# Designing a nanobody against ribosomal protein uL24

The target is large ribosomal subunit protein uL24 from the PVC group.

Target sequence: MKTTRKKRPVVQGNKKLRVGDRVVVIAGNDKGRTGTILSRKGDDRLVVQGINVRKKHTKATQQGPGSIIDIEVSINASNVKLCPTENKGVKLAVRVNKNKERELFYRDGDKDVVYRSVKKDKKK

Starting nanobody, numbered sequentially: QVQLVESGGGLVQPGGSLRLSCAASGFTTDEVRMAWFRQAPGKEREGVSWLYFVGDATTYVDSVKDRFTISRHNANNTVYLQMNMLKPEDTAIYYCAAHDYSPPYSGYGGAEYWGQGTQVTVSS

A model of the two together, with the target as the first chain:
């Protein structure tokens, strides 16, 4: 019976983050920097504008010689927090509003601020 | 399919201005990171300015900061580089580039596309 520990849900607030969200880096070499999410790599990695910039050697093509370009390389999603309006990260949470709709919100001092609806967008 | 066509290059005196244009087809410029690169004679191609697709964030290398401005005009799917206070060291072939961060397998650097280049010559 000692093995019946409840599994803690693996809930990182960062799993609710998506392309277009503004975040602040909370760990690593870019700590304190902010940026907008450009891409998600699976559940655990994010590409963030201006963060973890590395050089990439491109190969020569018919359009010209190879080049060295700067690209943002993914970082662990646990290294960021949502940062909508300040340099201070916030924790996203989910609640059900008066209309029975799921919404993401965060605390700003004493206030709850709705960030977005967790409605499934229409698909093509 | 994807094409980038630069124009607006030419000969200008030091202190002068030029505006480069990059007309895009095969995608819309608000779906990818747009960039300007340049290659001076005998040198490697280097990045100059970047325009991101989320929030239209811009970045510049230090050597052109406050002199060059990258912008987007959505009606004609064109990105511009306004170059002011030009110096002889700005002499180069200028290339428009697009970097798509949404590869088939999220998180894999994405794809890059290049224009043919347009010559800018700043002669004293």

All structures and effects on binding described here are computed, not measured.

## CDR3 and the target's lysines

What follows from two binder substitutions, G to N at position 107 and E to D at position 112? G107 has no steady contact, while E112 forms a salt bridge with target K56 and rests against target T58.

The modelled interface improves, making this the running best. D112 keeps both contacts, and N107 grazes target R45, V73 and S74. Binder Y101 switches its backbone hydrogen bond from target S39 to K41, which binder P103 also engages. The loop may sit better, though neither substitution can be credited alone.

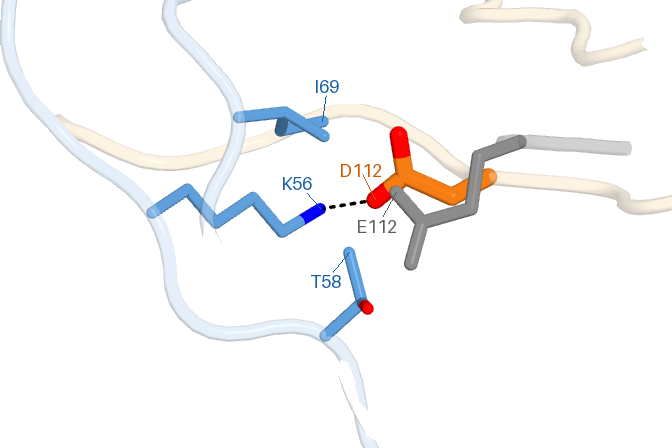
E to D at position 112 near target K56, T58 and I69, with the old side chain gray, the new orange and the target blue. Dashes in these pictures mark polar contacts in a single prediction; the text follows the consensus of the predictions, so the two can differ.

What about T to S at position 29, P to G at 104 and N back to G at 107? T29 has no steady partner, P104 brushes target K41, and N107 has only its glancing contacts.

Again the modelled interface improves, and all three substitutions enter the running best. S29 stays free, G107 skims the target, and the G104 backbone bonds to target K41 as P103's bond disappears. Binder E31 gains a hydrogen bond to target S39, and binder Y105 settles against K41. Glycine's flexibility may help the loop fit around this lysine.

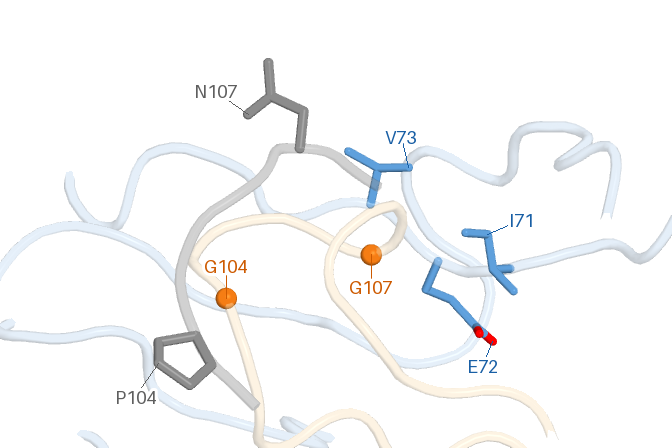
N to G at 107 and P to G at 104 with target I71, E72 and V73, the old binder overlaid on the new pose.

How does the design respond to R to Y at position 33, S to G at 106 and D to G at 112? R33 pairs with target E72 and bonds to the target's D70 backbone, S106 grazes target V73 and S74, and D112 pairs with target K56.

The modelled interface deteriorates sharply, leaving no reliable pose. Removing the charges behind two salt bridges is a likely cause.

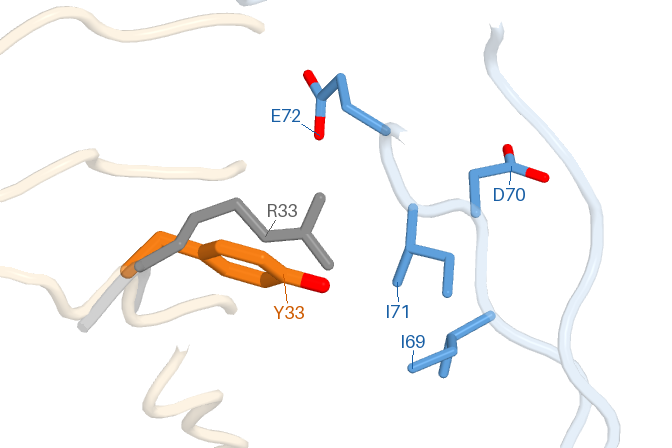
R to Y at 33, overlaid on the earlier pose near target D70 and E72.

Suppose the step is S to Q at position 102, P to W at 103 and D to V at 112? The S102 backbone bonds to target K41, P103 brushes that lysine, and D112 meets target K56 and T58.

A large deterioration follows. V112 still touches T58 but cannot form the salt bridge, Q102 loses steady contact, and W103 only grazes K41. Binder Y101 also loses its bond to K41, so looser attachment at both lysines may be responsible.

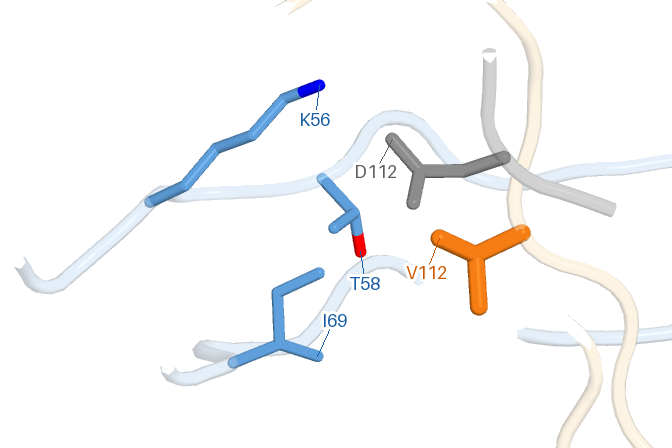
D to V at 112 beside target K56, T58 and I69.

## Around target L38, E72 and their neighbors

What comes of Y to F at position 52, Y to L at 101 and D to A at 112? Both tyrosines lie against target L38 and hydrogen-bond to target E72, while D112 pairs with target K56.

The modelled interface deteriorates greatly, with no dependable placement. None of the new side chains can make those polar bonds, which probably matters.

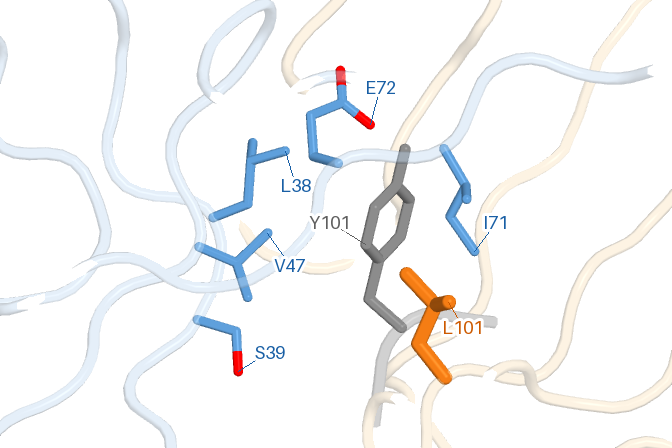
Y to L at 101 near target L38, V47 and E72.

What if R to Q at position 33 accompanies Y to R at 101? Both original residues engage target E72.

Here too the modelled interface deteriorates severely, and the pose is uncertain. Arginine at 101 apparently cannot replace the original pairing of a positive charge and a tyrosine.

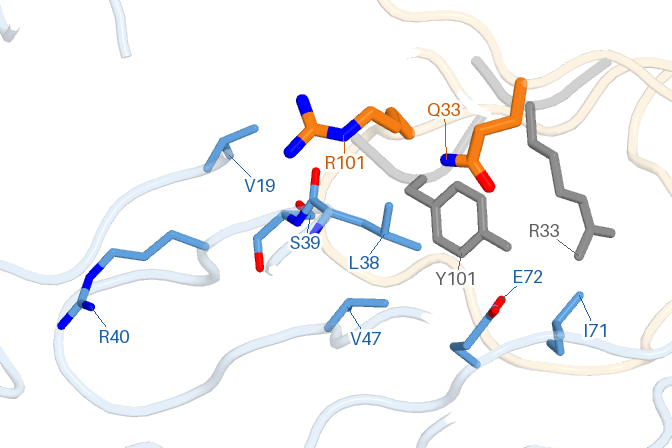
Y to R at 101 and R to Q at 33, overlaid on the earlier pose near target L38, V47 and E72.

How do F to M at position 53, P to V at 103 and Y to F at 108 fare? F53 touches target L38, P103 grazes target K41, and Y108 lies against target R54, K56, I71 and V73.

The modelled interface is essentially unchanged, and the running best stays. M53 loses steady contact, V103 still grazes K41, and F108 keeps the same partners. This suggests that the F53 ring and Y108 hydroxyl are dispensable.

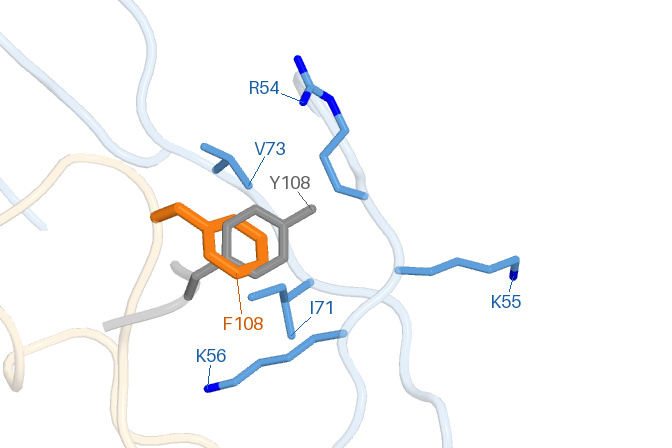
Y to F at 108 among target R54, K56, I71 and V73.

What happens with S to T at position 29, G to P at 104 and G to Y at 107? S29 is free, the G104 backbone bonds to target K41, and G107 skims target K56 and I71 through S74.

The modelled interface deteriorates markedly. Y107 reaches K41, but binder positions 101 and 104 lose their backbone bonds to it, and T29 has no steady contact. Proline's rigidity, tyrosine's bulk or both may distort the loop.

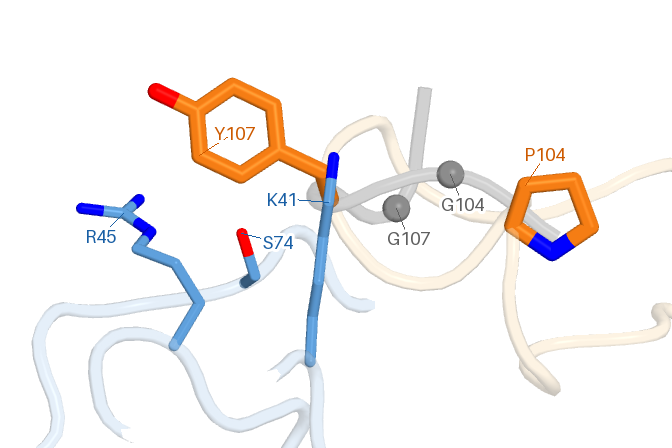
G to Y at 107 and G to P at 104 with target K41, R45 and S74, the old binder overlaid on the new pose.

And F to N at position 53 with Y to L at 101? Both rings touch target L38, and Y101 also engages target K41, V47 and E72.

The deterioration is large, and no convincing pose emerges. Since methionine is tolerated at 53, losing Y101 is the likelier cause, though asparagine may contribute.

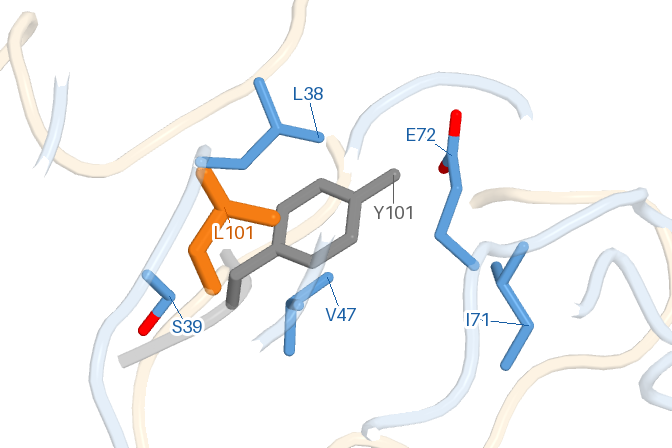
Y to L at 101, overlaid on the earlier pose near target L38, V47 and E72.

What is the effect of R to L at position 33 and Y to F at 101, where both original side chains bond to target E72?

The modelled interface deteriorates steeply, and the binder cannot be reliably placed. A ring remains at 101, so the loss of polar partners for E72 is a plausible explanation.

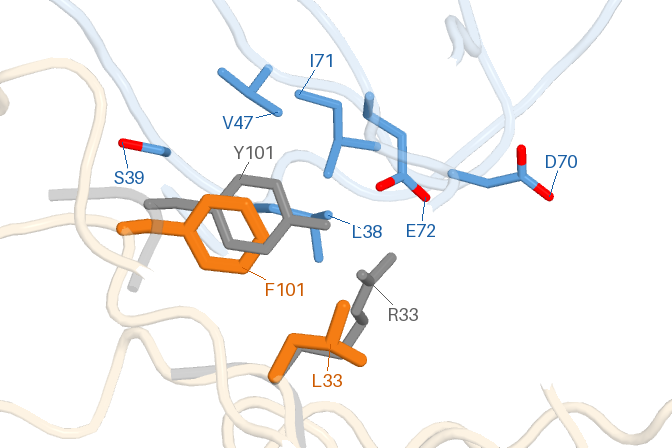
Y to F at 101 and R to L at 33, overlaid on the earlier pose near target L38, D70 and E72.

## The binder's loops across the target's strands

Where do Y to F at position 52, G to Y at 107 and Y to S at 108 lead? Y52 bonds to target E72, G107 skims the surface, and Y108 covers the patch around target I71.

This step brings a large deterioration. F52 keeps its packing without the hydrogen bond, Y107 meets target R45, and S108 has no steady contact. Serine is probably too small to cover the patch, although the other substitutions may also hurt.

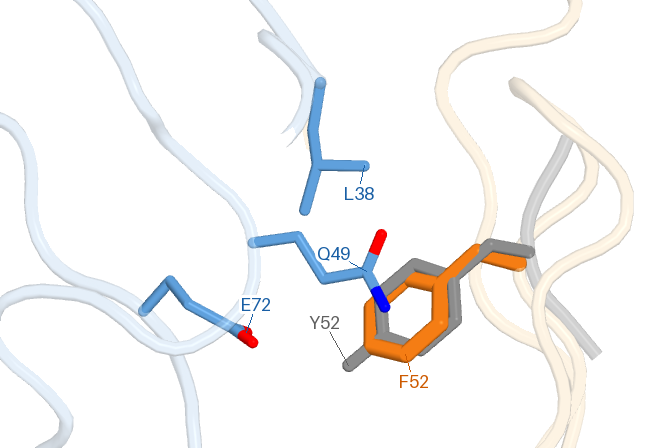
Y to F at 52 beside target L38, Q49 and E72.

What about S to W at position 102 and D to L at 112, where the old residues engage target K41 and K56 respectively?

The modelled interface deteriorates heavily, with no trustworthy pose. Leucine cannot form a salt bridge, and tryptophan may crowd the loop.

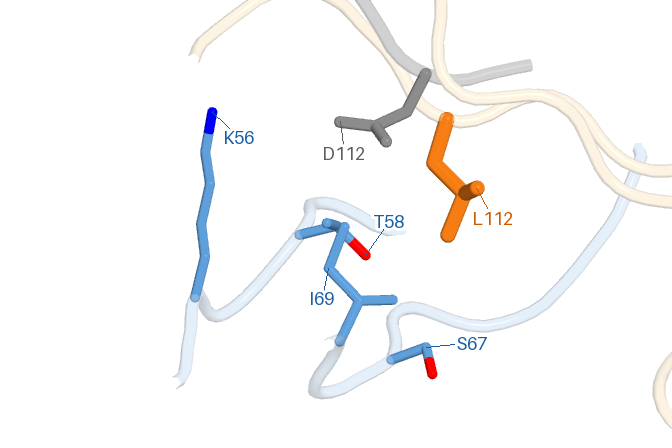
D to L at 112 near target K56, T58, S67 and I69.

What results from F to Y at position 53, S to W at 102 and Y to F at 108? The old residues contact target L38, K41 and the I71 patch, respectively.

The modelled interface deteriorates substantially. In a shifted pose, Y53 only grazes L38, W102 loses the K41 bond, and F108 retains just target K56 and I71. Because F108 is tolerated in another combination, suspicion falls mainly on the bulky tryptophan.

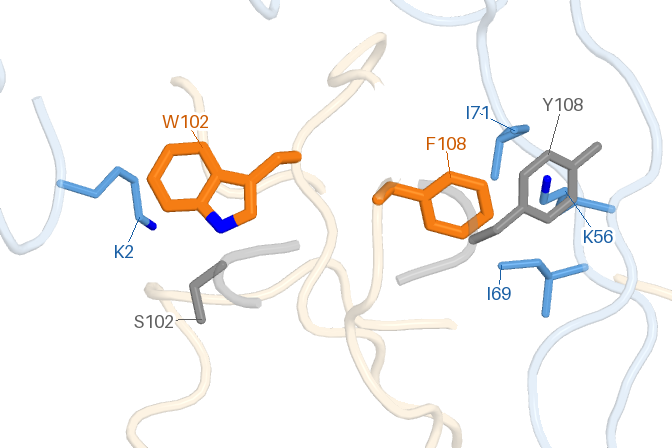
Y to F at 108 and S to W at 102 with target K56, I69 and I71, the old binder overlaid on the new pose.

How do E to V at position 31, R to H at 33 and G to I at 107 play out? E31 bonds to target S39, R33 holds target D70 and E72, and G107 makes glancing contacts.

A severe deterioration leaves the pose unresolved. Valine cannot hydrogen-bond through its side chain, histidine is shorter than arginine and mostly neutral, and isoleucine adds bulk. Any of these could contribute.

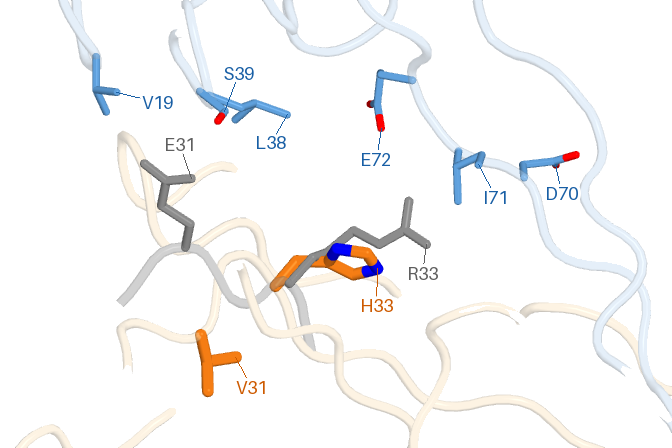
R to H at 33 and E to V at 31, overlaid on the earlier pose near target S39, D70 and E72.

What follows Y to F at position 52, Y to L at 101 and S to R at 106? Both tyrosines bond to target E72, and S106 brushes target V73 and S74.

The modelled interface deteriorates. The binder adopts a different pose, where F52 touches target L38, L101 grazes target L38 and S39, and R106 finds no steady partner. The tyrosine bonds may help set the binder's orientation.

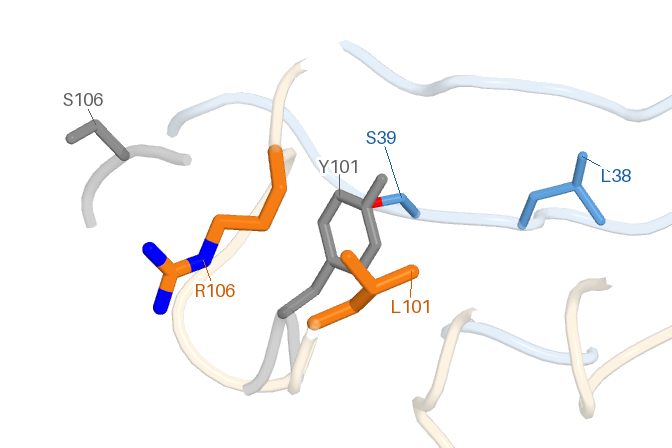
Y to L at 101 and S to R at 106 with target L38 and S39, the old binder overlaid on the new pose.

What do F to P at position 53 and Y to D at 105 do? F53 touches target L38, while Y105 lies against target K41 and bonds through its backbone to target S74.

The modelled interface deteriorates sharply. The pose shifts, P53 has no steady contact, and D105 only brushes K41. An opposite charge may be a poor replacement for ring packing here, though proline could also distort CDR2.

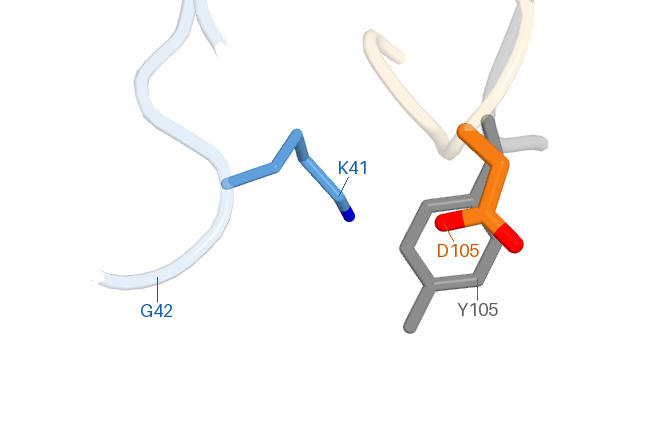
Y to D at 105 near target K41 and G42.

## The whole interface

The overall best comes from the second step and carries T to S at position 29, P to G at 104 and E to D at 112. Its modelled interface improves greatly on the start and is predicted with moderate confidence.

Final sequence: QVQLVESGGGLVQPGGSLRLSCAASGFTSDEVRMAWFRQAPGKEREGVSWLYFVGDATTYVDSVKDRFTISRHNANNTVYLQMNMLKPEDTAIYYCAAHDYSPGYSGYGGADYWGQGTQVTVSS

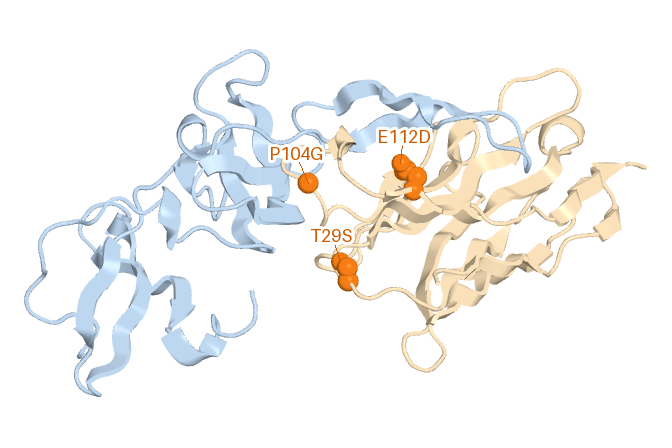
The final complex, with the target pale blue, the binder pale orange and side chains that differ from the start as orange spheres.

Every step combines substitutions, so preferences at single positions are inferences. The predictions favor surrounding target E72 with a positive R33 and the hydroxyls of Y52 and Y101, whose rings cover target L38. They also favor an acidic residue at binder position 112 for target K56, and an aromatic ring at 108 over target I71 and V73. Binder framework residues F37 and W114 cover target I69 but remain untested.

Around target K41, the predictions favor backbone bonds from binder Y101, a small S102 and a flexible G104, with the Y105 ring alongside. They argue against bulk at 102 or 107, proline at 104, an uncharged 112, and removing the polar partners of target E72.